# Variants of a minibinder against a Ruminococcus helix-turn-helix protein

Target, a DNA-binding helix-turn-helix protein from Ruminococcus: MKNKTNVAAAVGERIRQFRTRQHLSQEELAFASEIHPAYIGKVERGEKCPTIETVSKIANGLKVSIPKLLDIDSNTEVGEEDAFHRIKVAMNGLSPEQMVKIAQIVEEITDFTQEPS

Starting design, a 66-residue minibinder: SEAERQRLASDIREILGVLYTNIKGKERMASEYGLENNPEAVRSLFFYIKLYFYLLESLAKIEAMA

The predicted pose of the binder on its target:
Amino acid sequence: MKNKTNVAAAVGERIRQFRTRQHLSQEELAFASEIHPAYIGKVERGEKCPTIETVSKIANGLKVSIPKLLDIDSNTEVGEEDAFHRIKVAMNGLSPEQMVKIAQIVEEITDFTQEPS
Amino acid sequence: SEAERQRLASDIREILGVLYTNIKGKERMASEYGLENNPEAVRSLFFYIKLYFYLLESLAKIEAMA
């Protein structure tokens, strides 16, 4: 089935890129991740949406951090308002108070991590 | 600064719990209806997973700086 959301396909392609850069077959990644090889292929093609546990297993098999694995949107300079809107839409199911708190936390992390000492 | 670090770590832990609950909910929707039938749940799921682990990794860094 074709995947009309770019997100699932983008995540799958990123997994494939990390896998091929390490010269791993899908079977080898499946073994390293303790996941069935057929499932790896489906995930890479965007045909299956992995759970948080499956994402963690794949990242471990690729020896890459999960945020780095899922960094499918490298251009955040498009607009701060666009990023905020995306966060608001994606956080469907959270209270307005929770959304504001998350935004504040992200801002604090950014400020804090600019001081590496 | 130590007080700010501890407050931030506490806030991160609270939000991680909220995100995890939402992730499990969106996983059920994606599993029950498939990718083609619930594209918004798939989009939200990956966003929440990315944010969850970004915050978890940030928490580890912040605590290691103590």
């Amino acid at each position: 089935m074709k995947n009309k959301t770019n997100v699932a396909a983008a995540v799958g392609e990123r997994i494939r890129q990390f896998r091929t850069r390490q010269h791993l077959s899908q079977e080898e990644l499946a073994f390293a991740s303790e996941i069935h090889p057929a499932y790896i292929g489906k995930v890479e093609r965007g045909e299956k949406c992995p759970t948080i546990e499956t994402v963690s297993k794949i990242a471990n098999g690729l020896k890459v951090s999960i945020p780095k694995l899922l960094d499918i949107d490298s251009n955040t300079e498009v607009g701060e308002e666009d990023a905020f809107h995306r966060i608001k839409v994606a956080m469907n199911g959270l209270s307005p108070e929770q959304m504001v708190k998350i935004a504040q936390i992200v801002e604090e992390i950014t400020d804090f991590t600019q001081e590496p000492s | 600064s130590e007080a700010e670090r501890q407050r931030l770590a506490s806030d991160i832990r609270e939000i991680l719990g909220v995100l995890y609950t939402n992730i499990k909910g969106k996983e059920r929707m994606a599993s029950e209806y498939g990718l083609e039938n619930n594209p918004e749940a798939v989009r939200s799921l990956f966003f929440y997973i990315k944010l969850y682990f970004y915050l978890l990794e940030s928490l580890a860094k912040i605590e290691a700086m103590a």

The binder's two helices lay across a site that included target V7, A8 and V11, the loop and helix spanning target C49 to E53, and the region from target A90 to F112. All structures and binding outcomes described here were computed, and none was measured.

Each variant was built from and compared with the reference, the best design up to that point. Residues belong to the binder unless marked as the target's.

## 1. K26->Q

K26 on helix 1, which only grazed target N92, became glutamine. The modelled interface was essentially unchanged, and the reference stood. Q26 held no steady contact, suggesting that the lysine had contributed little.

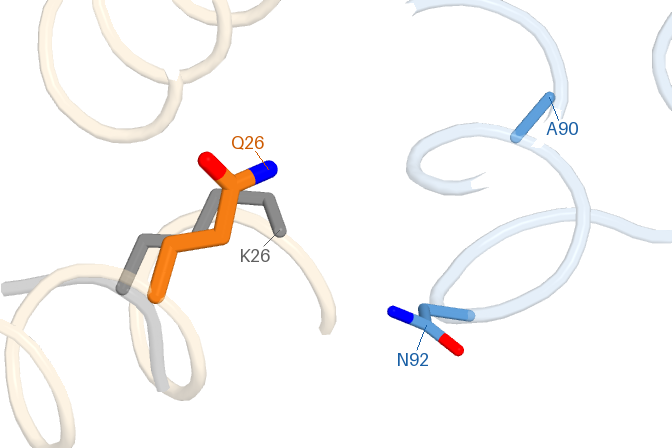
K26->Q near target A90 and N92, with the old side chain gray, the new one orange and target residues blue. Each close-up shows one of several predicted models, with close polar atoms joined by dashes; only those that persist from model to model count as bonds in the text.

## 2. K26->S and F46->E

Serine replaced K26, beside target N92, and glutamate replaced F46 on helix 2, which nestled among target V7, A8, V11, C49 and P50. The pair was predicted to impair binding severely and was discarded. No reliable pose emerged. Burying a charge in a nonpolar patch was the likelier cause, although neither mutation was tested alone.

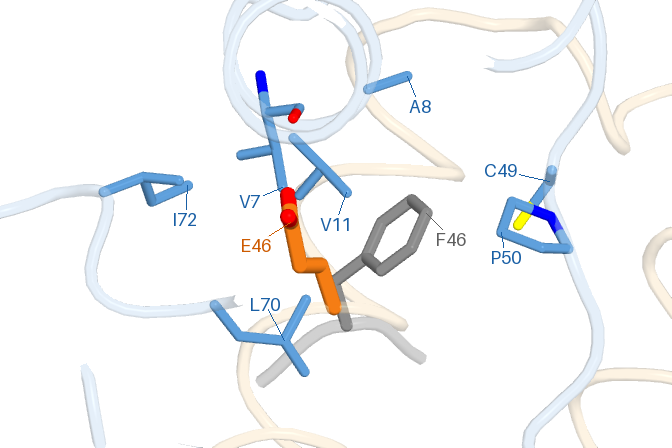
F46->E laid onto the earlier pose, among target V7, A8, V11, C49, P50, L70 and I72.

## 3. E4->R

E4, early in helix 1 and without a lasting target contact, became arginine. The modelled interface improved, making this variant the reference. R4 formed a salt bridge with target D111 and leaned on target F112, while K50 gained contact with target P67. A long, positive side chain probably suited this acidic stretch.

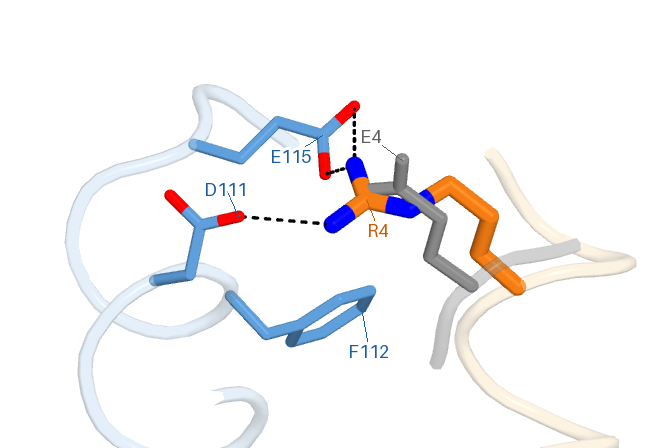
E4->R near target D111, F112 and E115, with the old binder laid onto the new pose.

## 4. I23->Y

Tyrosine replaced I23, a helix 1 residue resting against target I52. Predicted binding was greatly impaired, so isoleucine stayed. The binder could not be placed with confidence, perhaps because the ring was too large for the space.

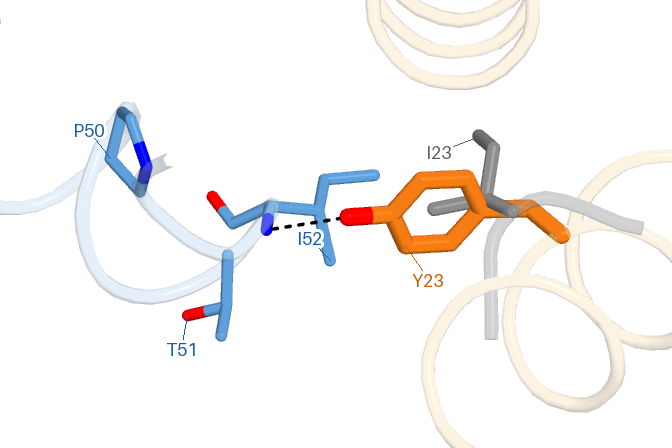
I23->Y beside target P50, T51 and I52.

## 5. I15->A

I15 on helix 1, which lay against target K101, I102 and I105, was shortened to alanine. Predicted binding held level, and the reference was retained. A15 only brushed target I102 and I105, and R4 lost its salt bridge. New contacts from V18, L19 and Y54 to target Q98, I102 and I109, respectively, may have compensated.

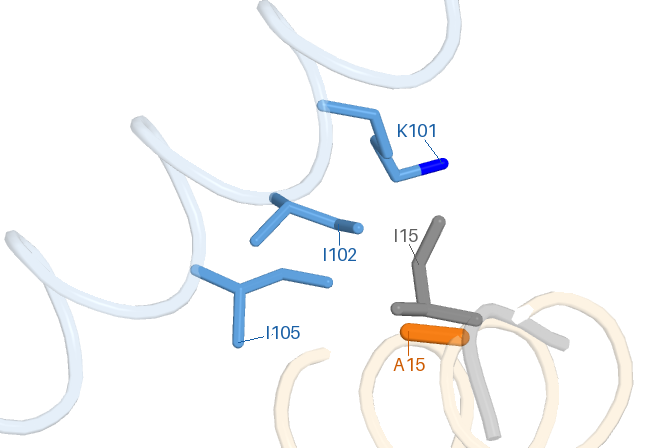
I15->A facing target K101, I102 and I105.

## 6. F47->E

F47 on helix 2, touching target A90 in the reference, became glutamate. The mutation was predicted to improve binding and was carried forward. E47 still touched target A90, L51 reached target M91, and Y48 lost its hydrogen bond to the backbone of target N92. The ring appeared dispensable, but these contacts did not clearly explain the gain.

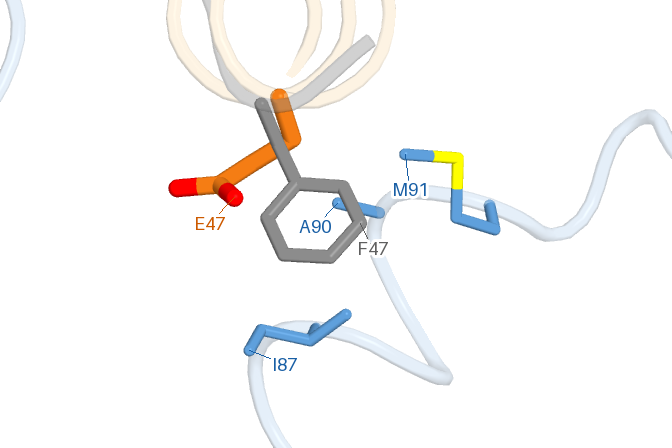
F47->E near target I87, A90 and M91.

## 7. S44->P

Proline replaced S44 on helix 2, which touched target A90 and hydrogen-bonded to its backbone. The modelled interface deteriorated, and serine was kept. P44 merely skimmed target N92. Y48 regained its bond to that residue, but both Y48 and L51 lost their packing against target M91. Proline cannot donate a hydrogen bond and may also have distorted the helix.

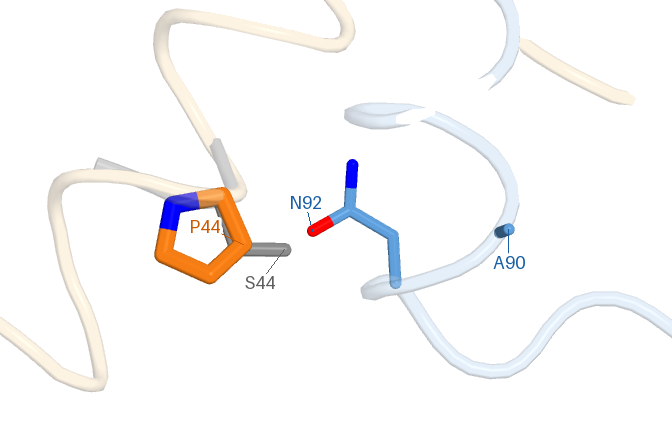
S44->P beside target A90 and N92.

## 8. Y52->V

Y52 on helix 2, in contact with target I52, became valine. There was no appreciable change in predicted binding, and the mutation was not kept. V52 scarcely reached target I52, while L19 gained target L94 and I15 lost target K101. The ring's contact seemed nonessential.

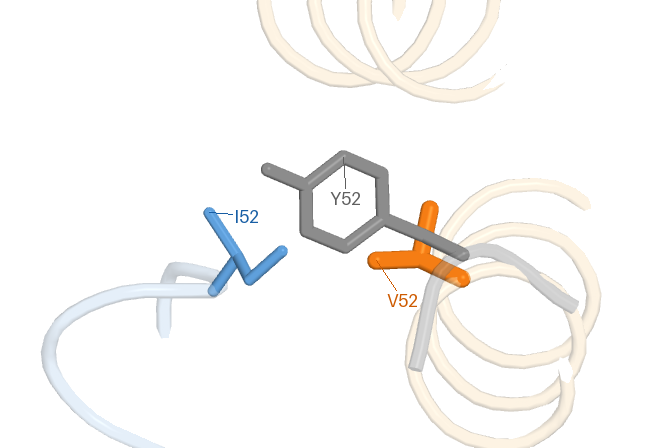
Binder Y52->V next to target I52.

## 9. R5->E

R5 on helix 1, which rested on target F112, became glutamate. The modelled interface fared about the same, leaving the reference in place. E5 kept the contact, suggesting that charge mattered little here, although R4 and L8 lost some nearby packing.

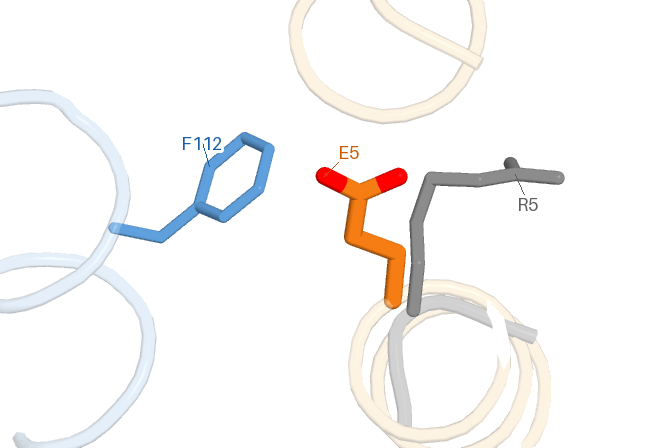
R5->E against target F112.

## 10. Y48->A

Y48 on helix 2, lying against target M91 and L94, was cut back to alanine. This improved the modelled interface and gave a new reference. A48 touched target A90, V18 reached target Q98, and N22 met target L94 and hydrogen-bonded to the backbone of target N92. Removing the ring probably let helix 1 settle closer, outweighing the loss of the S44 bond to target A90 and the L51 contact with target M91.

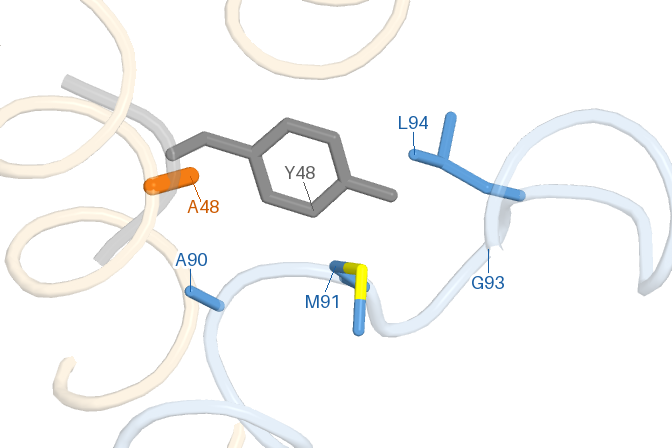
Y48->A near target A90, M91, G93 and L94.

## 11. P39->E

Glutamate replaced P39, which lightly touched target T5 and V7 from the start of helix 2. Predicted binding was little affected, so proline remained. E39 lay against target N6 and V7 and hydrogen-bonded to the latter's backbone, but these added contacts brought no evident benefit.

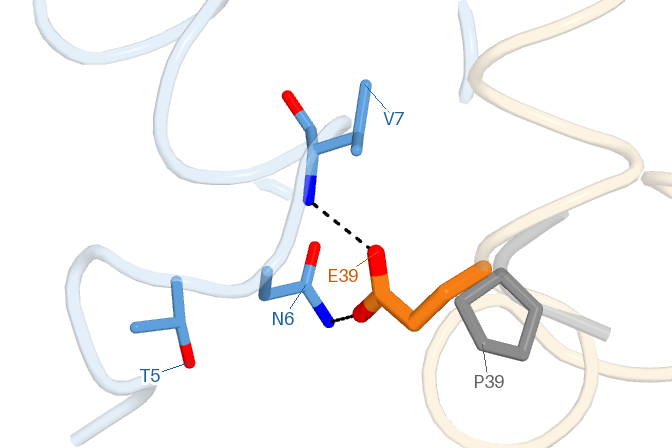
P39->E beside target T5, N6 and V7.

## 12. E27->M

E27 on helix 1 became methionine. The glutamate had touched target T51 and hydrogen-bonded to the backbone of target I52, despite the like charge of nearby target E53. The modelled interface deteriorated sharply, and the variant was dropped. M27 lay against target C49 instead. Helix 2 gained contacts around target V7 and A10, but K24 lost its salt bridge to target E53 and N22 its backbone bond. The carboxylate probably anchored the binder at the start of a target helix, where backbone amides lack partners.

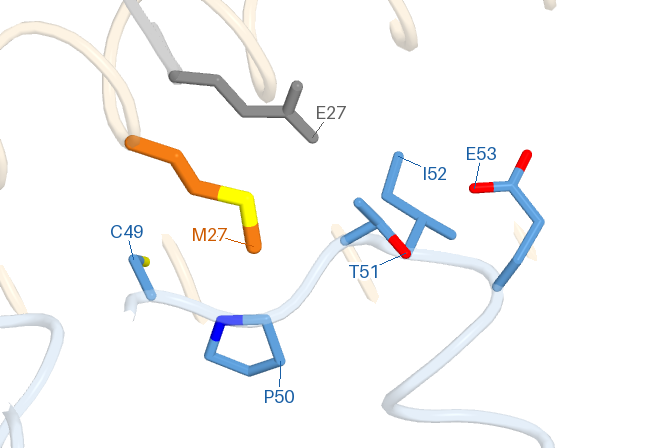
E27->M along target C49 to E53.

## 13. L51->M

L51 on helix 2, which touched target A90, became methionine. The modelled interface neither improved nor deteriorated, and leucine stayed. M51 additionally reached target M91 and I102, a gain possibly offset as Y54 lost target I109 and R43 approached the like charge of target R86.

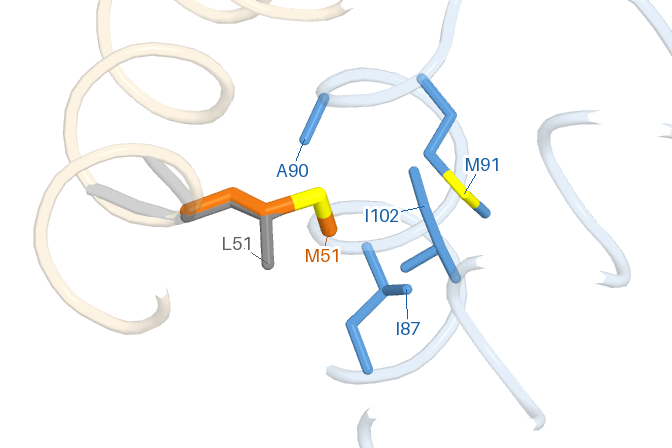
L51->M among target I87, A90, M91 and I102.

## 14. L8->A

Alanine replaced L8, which sat on helix 1 against target E108, I109 and F112. This was predicted to impair binding and was not adopted. A8 retained only target F112, suggesting that leucine's bulk was needed to cover this face of the target helix.

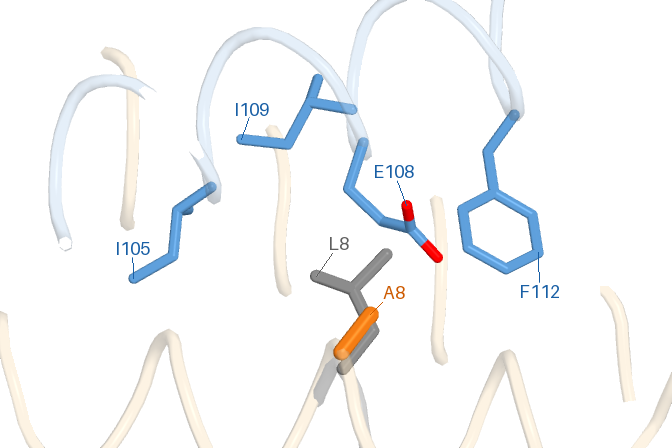
L8->A facing target I105, E108, I109 and F112.

## 15. I15->A and A30->I

On helix 1, alanine replaced I15, which contacted target I102 and I105, and isoleucine replaced A30, which had no steady partner. The modelled interface improved, and both mutations entered the reference. A15 only grazed its former partners, while I30 met target C49. R4 formed a salt bridge with target E108, V18 reached target L94, and loop residue E36 reached target K48. Since I15->A had been neutral on an earlier reference, the new nonpolar contact at I30 was a plausible cause, but A30->I was never tested alone.

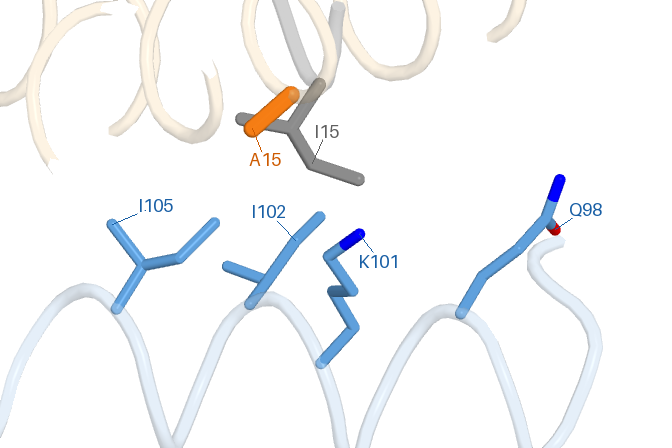
I15->A near target Q98, K101, I102 and I105.

## 16. E27->K

E27, still touching target T51 and bonded to the backbone of target I52, became lysine. Binding was predicted to be strongly impaired, so glutamate was retained. K27 lay along target C49, P50 and T51 without the hydrogen bond. As with methionine, losing the acceptor apparently cost more than was gained by easing repulsion from target E53.

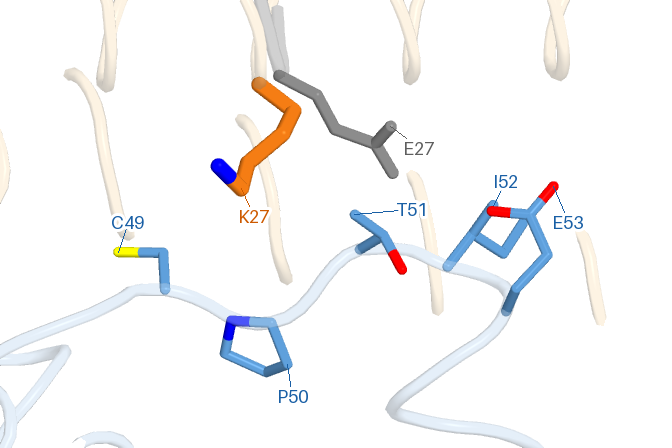
E27->K along target C49 to E53.

## 17. R5->L

Leucine replaced R5, next to target F112. The modelled interface was comparable, and the reference did not change. L5 kept the contact, and I49 gained target V55. Arginine, glutamate and leucine all touched the ring, probably through their aliphatic portions.

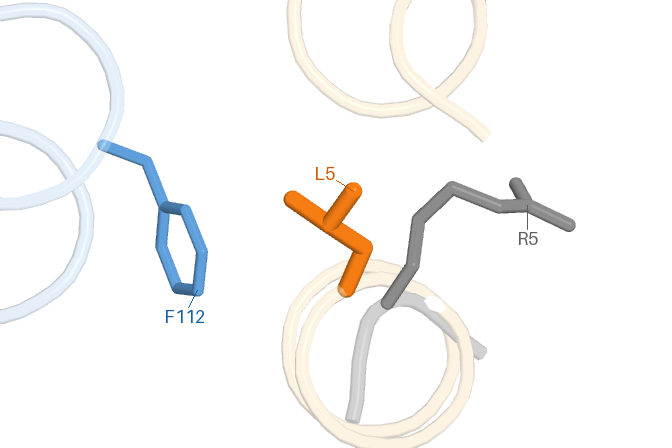
R5->L against target F112.

## 18. I23->L and E27->K

I23, resting on target I52, became leucine, while E27, which touched target T51 and bonded to the backbone of target I52, became lysine. The modelled interface deteriorated greatly, and neither mutation was kept. L23 preserved its contact, but K27 touched target C49 and T51 without the bond, and E36 lost target K48. E27->K alone had caused a large loss, so the effect of I23->L remained unclear.

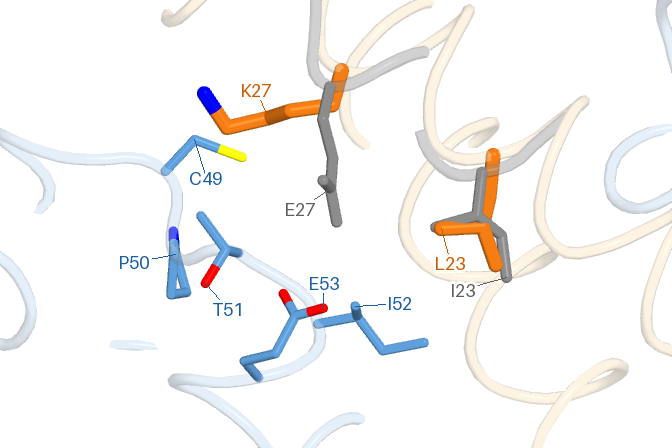
I23->L and E27->K beside target C49 to E53.

## 19. K26->R

K26, by now hydrogen-bonded to the backbone of target N92, became arginine. Predicted binding stayed much the same, and lysine was kept. R26 preserved the bond and added packing against that residue, suggesting that either long, basic side chain could serve.

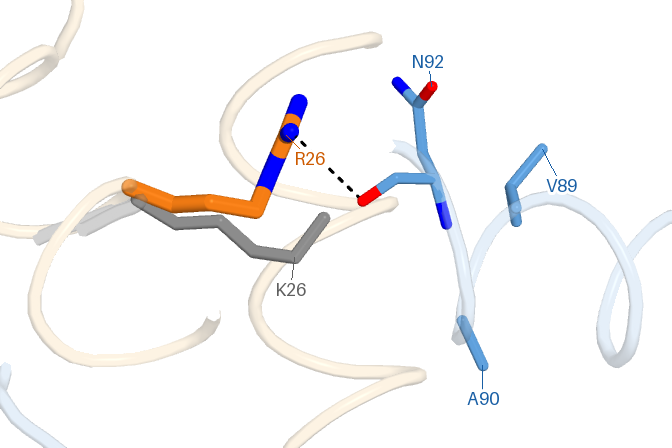
K26->R near target V89, A90 and N92.

## What the target wants from a binder

The best design was variant 15, carrying E4->R, I15->A, A30->I, F47->E and Y48->A. Its interface was modelled with confidence, and its predicted binding was far better than that of the starting design.

Final design: SEARRQRLASDIREALGVLYTNIKGKERMISEYGLENNPEAVRSLFEAIKLYFYLLESLAKIEAMA

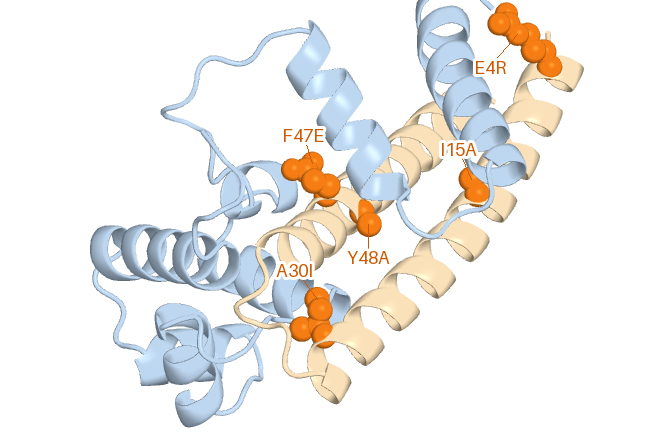
The final complex, with the target pale blue, the binder pale orange and side chains that differ from the start as orange spheres.

The predictions most clearly favored glutamate at binder position 27, accepting a hydrogen bond from the backbone of target I52. They also favored nonpolar side chains of suitable size: I23 against target I52, L8 against target I109 and F112, and, on evidence from paired mutations only, F46 among target V7, V11 and P50 and I30 against target C49. Near target A90, serine was preferred to proline at position 44, and E47 and A48 to the original aromatic residues. Arginine at position 4 suited the acidic patch at target E108 and D111.

Binder positions 5, 15, 26, 39, 51 and 52 tolerated the single mutations tried, and extra contacts alone did not ensure a better modelled interface. The predictions disfavored losing the acceptor at 27, tyrosine at 23, proline at 44, alanine at 8 and, probably, a buried charge at 46.